Minibinder design against a halobacterial universal stress protein

The target is a universal stress protein from Halobacteria.

Target sequence: MERALIVVDDGDSEIALLREAGELAAGVDAELILLALLSTEDVESDLETLEAIADIEHTEYSEDTVRKSAARAADSLAEDVFDDLEVSHTSVVTVSDDDRSEAILETATEYDCDHVFISGRKRSPTGKVVFGDTTQDVLLNFDGRVTVELT

Starting binder sequence: ERERAEREEERERRAIELFARFFEKLRDRRIFRELLSSASAERILERVAKLFEQFKSIFRPILALHLFLEVFQQREREREREQ

Folding the sequences together gives this model.
């Protein structure tokens, strides 16, 4: 593992998985790419919230405002979760309406990641473990190692 | 089901603790104290709490806090420019 990707804001296991990735990366001197993945709907909702407050303050906001704040939020989360670790990390913000697996795979390729950390669900009334669509797509299409936290 | 409920409670407790640490760090900053003294403070805090309850995740509330800090930092830059 030399460079690994992890998505922030990834549901139920966000903090535990981020901590595990940080410990592994620190142990082998790997870099982490922290992906903040937002939809255009997420950005529009954040801008509406800002504008509702900004009407009192008379300021203007853009998608770039949301992107910068998401990068800062990801960095702040990582700094707190990794506070006792020496981990090299870089935050990447993607605004996309594509499938989450597509954004993950494209970012992993762009940053030359050899490892992906994702969460997945244990489920099935039949007793089989079945992954969600995003997890399954990453497992089938990523050229490298994948760590899945099952919940 | 009991095991899943116990894991969910533990995850939520850890998220609340981490959020409280981020919030306390921000309360010490001058800009954030000005935010909390503004006419917008109650609306901001309600939105942050709602996001935490909605997502049960710490990233979205932290993002919201950073967005609100941008409001006050941009307003401060505008005031400096007008002087």
């Amino acid at each position: 593992m030399e460079r690994a990707l992890i998505v922030v804001d990834d549901g139920d296991s966000e903090i535990a998985l981020l901590r595990e990735a940080g410990e592994l990366a620190a142990g082998v001197d790997a870099e982490l790419i922290l992906l903040a993945l937002l939809s255009t709907e997420d950005v529009e909702s954040d801008l509406e919230t800002l504008e509702a407050i900004a009407d009192i303050e008379h300021t203007e906001y853009s998608e770039d405002t949301v992107r910068k704040s998401a990068a800062r939020a990801a960095d702040s989360l990582a700094e707190d979760v990794f506070d006792d670790l020496e981990v090299s990390h870089t935050s990447v913000v993607t605004v996309s309406d594509d499938d989450r697996s597509e954004a993950i795979l494209e970012t992993a390729t762009e940053y030359d990641c050899d490892h992906v950390f994702i969460s997945g669900r244990k489920r099935s009334p039949t007793g089989k473990v079945v992954f969600g669509d995003t997890t399954q797509d990453v497992l089938l299409n990523f050229d490298g190692r994948v760590t899945v936290e099952l919940t | 089901e009991r095991e899943r409920a116990e894991r969910e409670e533990e995850r939520e407790r850890r998220a609340i603790e981490l959020f409280a640490r981020f919030f306390e760090k921000l309360r010490d900053r001058r800009i954030f104290r000005e935010l909390l003294s503004s006419a917008s403070a109650e609306r901001i805090l309600e939105r942050v709490a709602k996001l935490f309850e909605q997502f049960k995740s710490i990233f979205r509330p932290i993002l919201a806090l950073h967005l609100f800090l941008e409001v006050f930092q941009q307003r401060e830059r505008e005031r400096e420019r007008e002087q």

The structures and binding effects described here may be believable, but all are computed and none has been measured.

The first candidate puts arginine in place of Glu70, a residue on the binder's fourth helix that forms a salt bridge with target Arg72. Predicted binding is essentially unchanged, and the starting design is kept. Arg70 finds no lasting partner, and the binder docks differently, so the tie says little about the bridge's worth in the original arrangement.

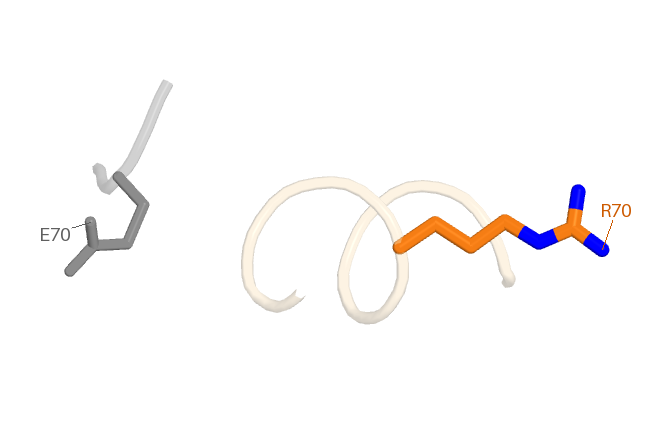
Arginine (orange) in place of Glu70 (gray), with the old binder laid onto the new pose and no target residue (blue in the close-ups) near enough to draw. The close-ups each come from a single predicted structure, whose polar contacts are dashed; some don't hold up in repeat predictions, and the text doesn't count them.

Next come tyrosine in place of Leu26, on the first helix, and lysine in place of Arg60, on the fourth. Leu26 has no regular contact with the target, while Arg60 forms a salt bridge with target Asp46. Predicted binding is far weaker, and both mutations are dropped. The binder cannot be placed reliably. Lysine may substitute poorly for arginine's broad, hydrogen-bonding tip, or tyrosine may disturb the binder's fold.

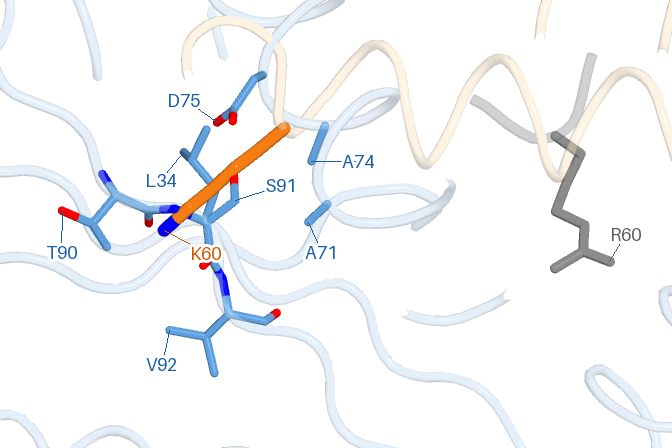
Lysine in place of Arg60, overlaid on the earlier pose near target Ala71, Ala74 and Asp75.

Serine in place of Ile62 alters a fourth-helix residue that rests against target Ala73 and Leu77. Predicted binding is greatly reduced, so isoleucine stays. No dependable model of the complex emerges. A small polar side chain probably cannot cover this hydrophobic patch.

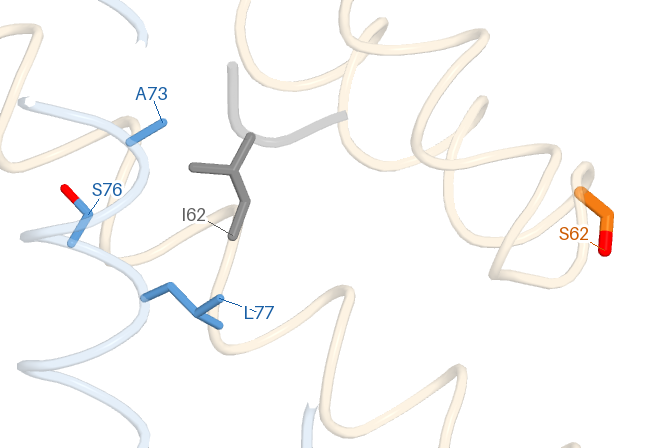
Serine in place of Ile62, overlaid on the earlier pose beside target Ala73, Ser76 and Leu77.

At the start of the fourth helix, a candidate combines proline in place of Ile58 with tyrosine in place of Phe59. Ile58 touches target Ile15 and Leu77, and Phe59 sits among target Val8, Asp9, Ala36, Ala73 and Ala74. Predicted binding is stronger, and this becomes the best design so far. Pro58 retains the contact with Ile15, while Tyr59 fills much the same pocket and adds a hydrogen bond to the backbone of target Ala70. Elsewhere, binder Leu18 reaches target Val81, and binder Arg21 engages target Asp83 and the Asp80 backbone, though binder Phe22 and Ile62 lose some packing. The new hydroxyl may anchor the ring, and proline often suits a helix's first turn, but neither mutation can be credited alone.

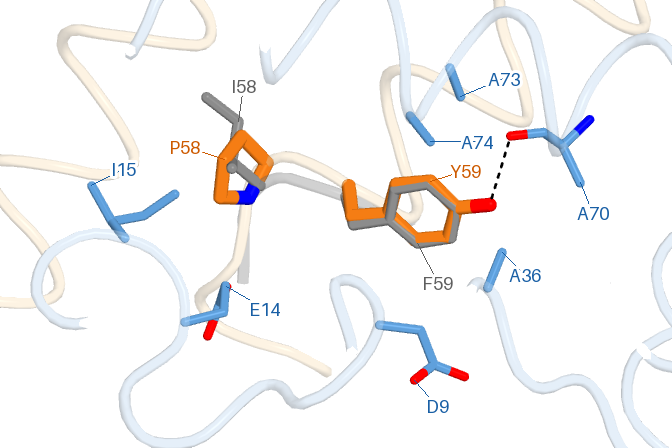
Proline in place of Ile58 and tyrosine in place of Phe59, with target Asp9, Ile15, Ala36, Ala70 and Ala73.

That design then receives lysine in place of Arg14 and tyrosine in place of Leu67. Arg14, on the first helix, grazes target Ile15 and Ala16; Leu67, on the fourth, nestles among target Asp46, Leu50, Thr65, Val66 and Ser69. The candidate is far inferior by the score and is set aside. Its position on the target is uncertain. Crowding by tyrosine in leucine's snug site is a plausible cause, although the lysine may contribute.

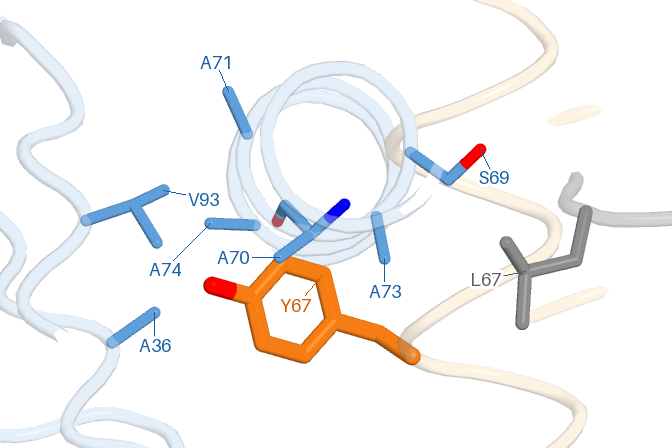
Tyrosine in place of Leu67, superimposed on the earlier pose near target Ser69, Ala70 and Ala73.

Glutamine in place of Ile62 is paired with phenylalanine in place of Leu63. Both original residues lie against target Ala73, and Leu63 also meets target Ala70. Predicted binding is much weaker, and neither mutation is kept. There is no trustworthy docking to inspect. Alanines let helices approach closely, which may leave little room for an aromatic ring, while glutamine, like serine earlier, brings a polar group to a hydrophobic surface.

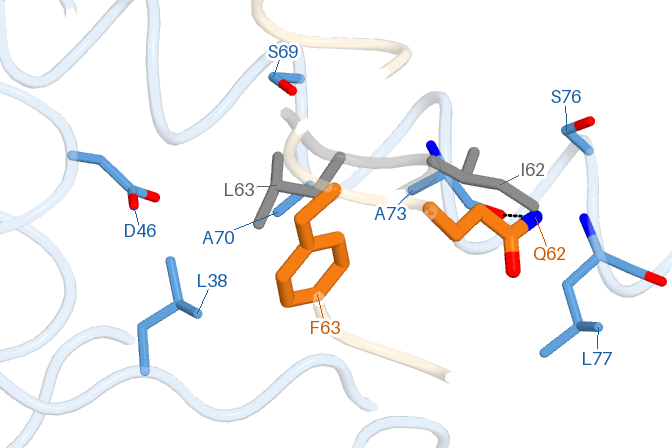
Glutamine in place of Ile62 and phenylalanine in place of Leu63, with target Leu38, Ala70, Ala73 and Leu77.

On the third helix, tyrosine goes in place of Phe55, which only brushes target Gly11. Predicted binding stays about level, and phenylalanine is retained. Tyr55 makes glancing contact with target Asp10, Gly11 and Asp42, suggesting that the hydroxyl has room at this edge but no firm partner.

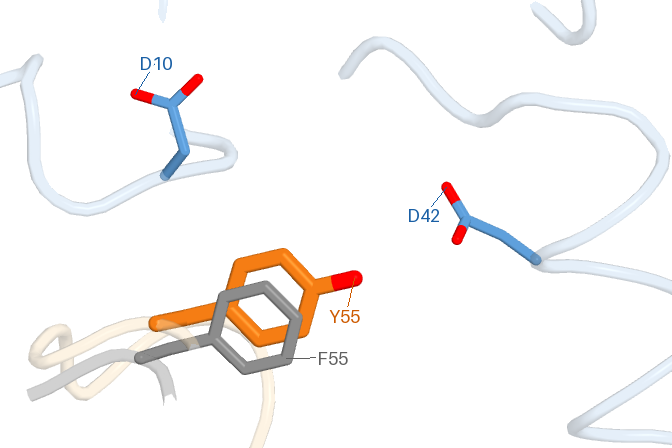
Tyrosine in place of Phe55, beside target Asp10 and Asp42.

The following candidate has tryptophan in place of Ser57, a loop residue that also lightly touches target Gly11. By the score it is far inferior, and serine remains. Trp57 hydrogen-bonds to the backbone of target Val8 and presses against that residue and target Ser13, Glu14, Ile15 and Leu77, while binder Ser40 loses contact with target Ile53. These contacts do not readily explain the result; fitting so large a ring may strain the loop.

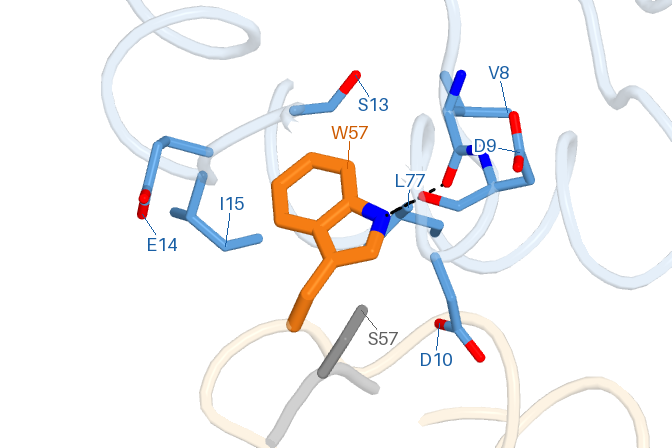
Tryptophan in place of Ser57, among target Val8, Ser13, Glu14, Ile15 and Leu77.

Glutamate in place of Leu18 comes together with leucine in place of Phe72. Leu18, on the first helix, covers target Ile15 and Val81, and Phe72, on the fourth, leans on target Glu57. Predicted binding is sharply reduced, and the pair is discarded. Neither new residue holds a contact, the binder shifts, and its Ser40 loses a hydrogen bond to target Glu57. A carboxylate probably suits the hydrophobic patch poorly, but losing the aromatic ring could matter too.

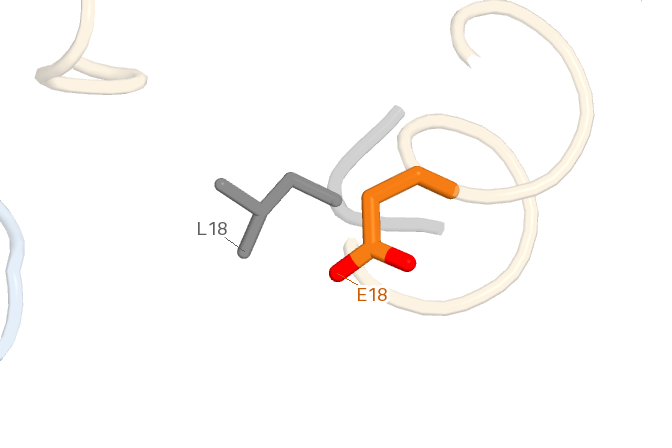
Glutamate in place of Leu18, with the old binder laid onto the new pose and no target residue within drawing range.

Another pairing puts methionine in place of Leu18 and histidine in place of Glu70. The leucine contacts target Ile15 and Val81, while the glutamate touches target Thr65 and bridges to target Arg72. The result is much weaker predicted binding, so neither is adopted. The binder has no well-defined placement. Methionine's flexibility or histidine's fit could be responsible, and the earlier tie with arginine cautions against blaming the loss of negative charge alone.

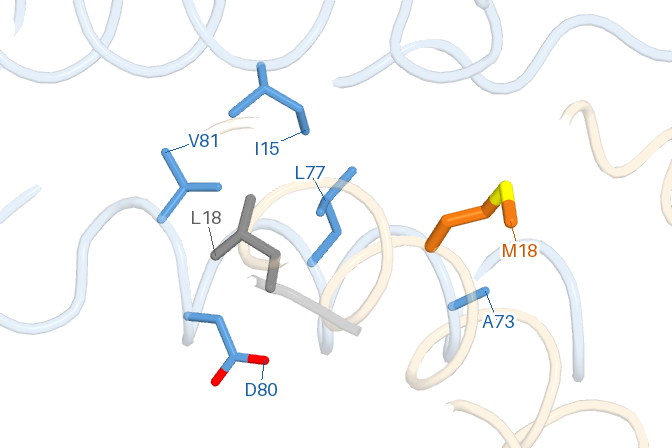
Methionine in place of Leu18, overlaid on the earlier pose with target Ile15, Leu77, Asp80 and Val81.

Tyrosine in place of Phe72 adds a hydroxyl to the binder ring that rests on target Glu57. Predicted binding is greatly reduced, and phenylalanine stays. Tyr72 has no persistent contact, and contacts along the binder's first helix rearrange. The hydroxyl may keep the ring from seating, though the contacts do not account for so large a drop.

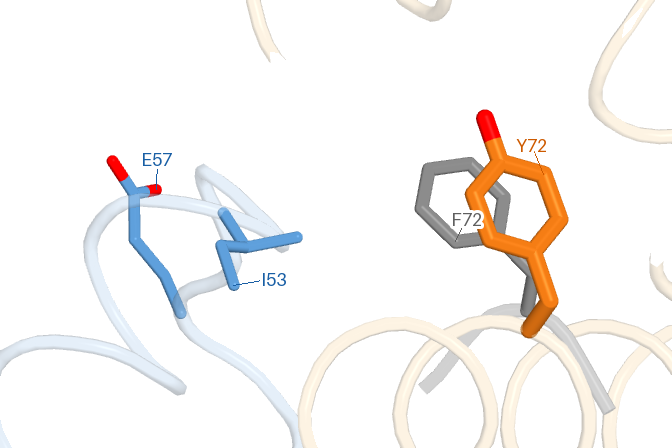
Tyrosine in place of Phe72, near target Ile53 and Glu57.

Proline is then tried in place of Tyr59, which occupies the pocket of target Asp9, Ala36, Ala73 and Ala74 and hydrogen-bonds to the Ala70 backbone. This candidate is far inferior by the score and goes no further. Its docking is unresolved. Proline supplies neither ring nor hydroxyl to the pocket, and beside binder Pro58 it may also distort the start of the helix.

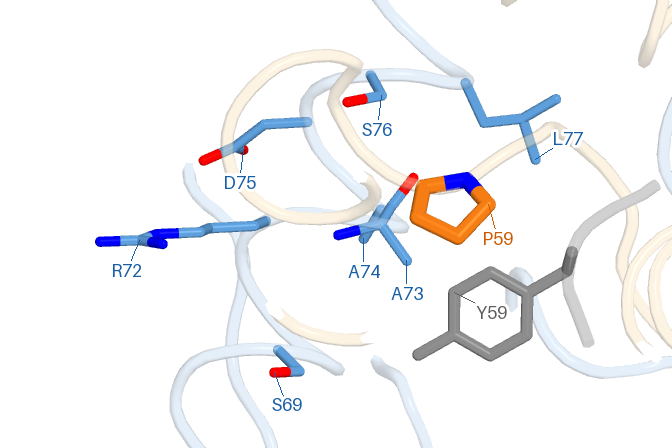
Proline in place of Tyr59, superimposed on the earlier pose near target Ala73, Ala74 and Leu77.

Threonine in place of Phe68 shrinks a fourth-helix side chain that lies on target Thr49 and Ile53. Predicted binding is roughly unchanged, and the best design so far stands. Thr68 only skims Ile53, and binder Ile44 loses touch with it, but binder Arg43 and Val71 gain contacts with target Ala52 and Ala54, respectively. This repacking may offset the missing ring.

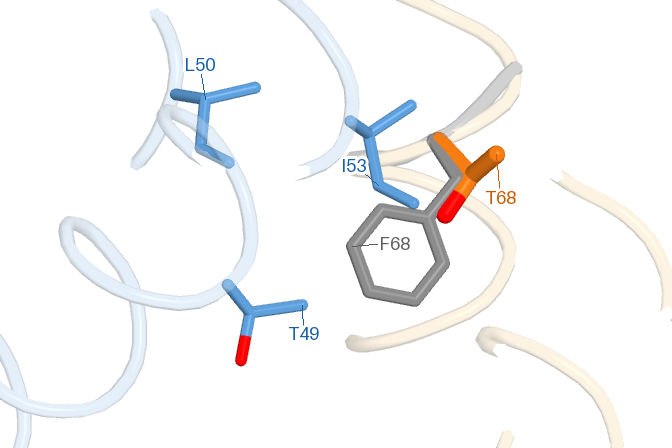
Threonine in place of Phe68, with target Thr49, Leu50 and Ile53.

The next candidate has glutamate in place of both Ser57 and Arg60. The serine grazes target Gly11, and the arginine forms salt bridges with target Asp42 and Asp46. Predicted binding is far weaker, and both mutations are rejected. No reliable complex is predicted. Repulsion from the target's acidic surface is a likely cause, though the two effects cannot be separated.

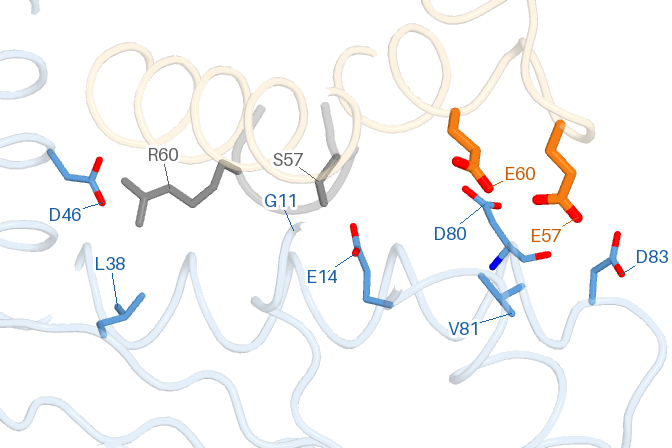
Glutamate in place of Ser57 and Arg60, overlaid on the earlier pose with target Gly11, Glu14, Asp46 and Asp80.

Glutamate in place of Arg14 reverses a first-helix charge in faint contact with target Ile15 and Ala16. Predicted binding is heavily reduced, so arginine is kept. The glutamate makes no stable contact, the binder shifts, and its Leu18 leaves target Ile15 and Val81. Because the target is rich in acidic residues, longer-range electrostatics may matter here, as may charge pairing within the binder's own helix.

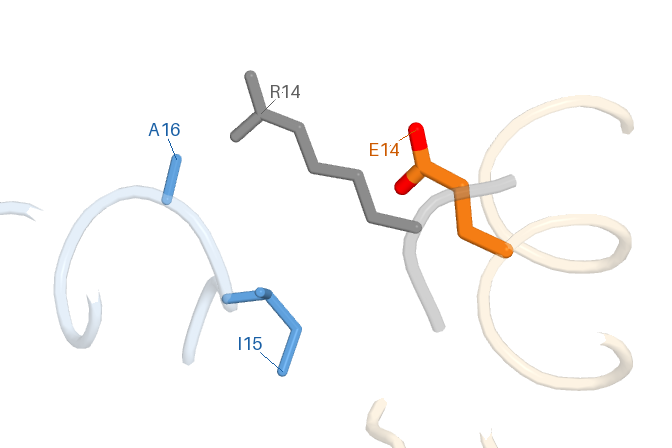
Glutamate in place of Arg14, beside target Ile15 and Ala16.

On the third helix, isoleucine goes in place of Arg43, which loosely borders target Ala52, Ile53 and Ile56. Predicted binding is improved, and the mutation is carried forward. Ile43 itself only brushes target Ile53 and Ile56. Binder Ser38 gains a hydrogen bond to target Glu57, and binder Leu18 trades target Val81 for Leu77. A nonpolar side chain plausibly suits this hydrophobic edge, though the benefit may be indirect. Binder Arg21 loses its links to target Asp83 and the Asp80 backbone, as it does in several inferior candidates, so that loss alone is unlikely to explain them.

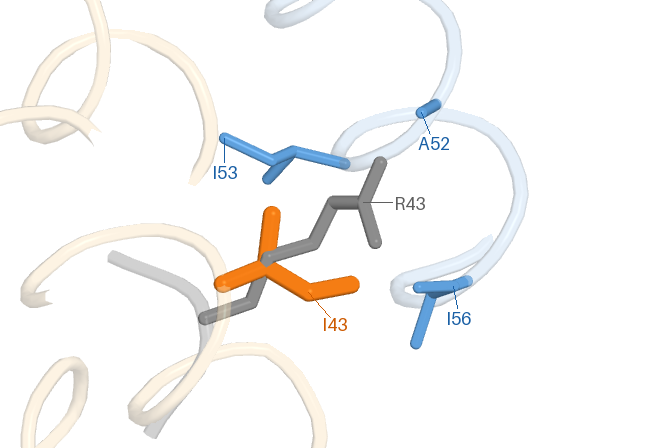
Isoleucine in place of Arg43, with target Ala52, Ile53 and Ile56.

This last candidate is the best overall. It carries Ile43, Pro58 and Tyr59, and its predicted binding is far stronger than the starting design's, with a confidently modelled interface.

Final binder sequence: ERERAEREEERERRAIELFARFFEKLRDRRIFRELLSSASAEIILERVAKLFEQFKSPYRPILALHLFLEVFQQREREREREQ

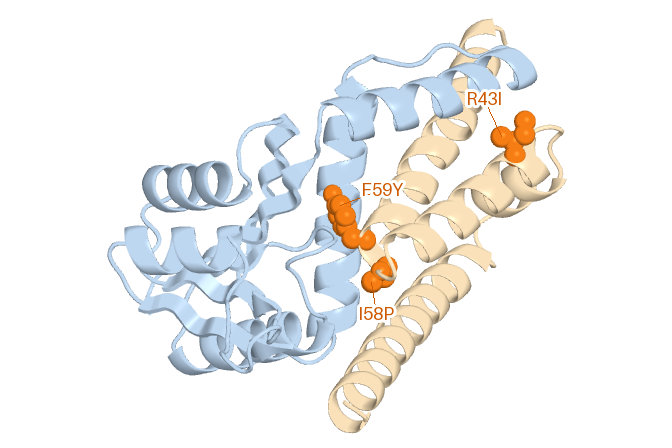
The final complex, with the target pale blue, the binder pale orange and the side chains that differ from the start as orange spheres.

The predictions favor an interface carried by the binder's fourth helix. Position 59 calls for an aromatic ring in the pocket around target Ala36, Ala73 and Ala74, and the best combination tried is Tyr59 preceded by Pro58. Aliphatic side chains suit binder positions 62, 63 and 67, which face the target helix around Ser69 and Ala73, and position 18, over target Ile15. Of these, only position 62 is tested alone. Phenylalanine is favored over tyrosine at binder position 72, and isoleucine over arginine at 43.

Around that core, the predictions favor keeping binder Arg14 and, on the evidence of paired mutations, binder Arg60 opposite target Asp42 and Asp46. Binder positions 55 and 68 show some latitude. The changes to avoid are polar groups in the hydrophobic core, new negative charges facing this acidic target, proline at position 59 and a bulky ring at position 57, even when it appears to add contacts.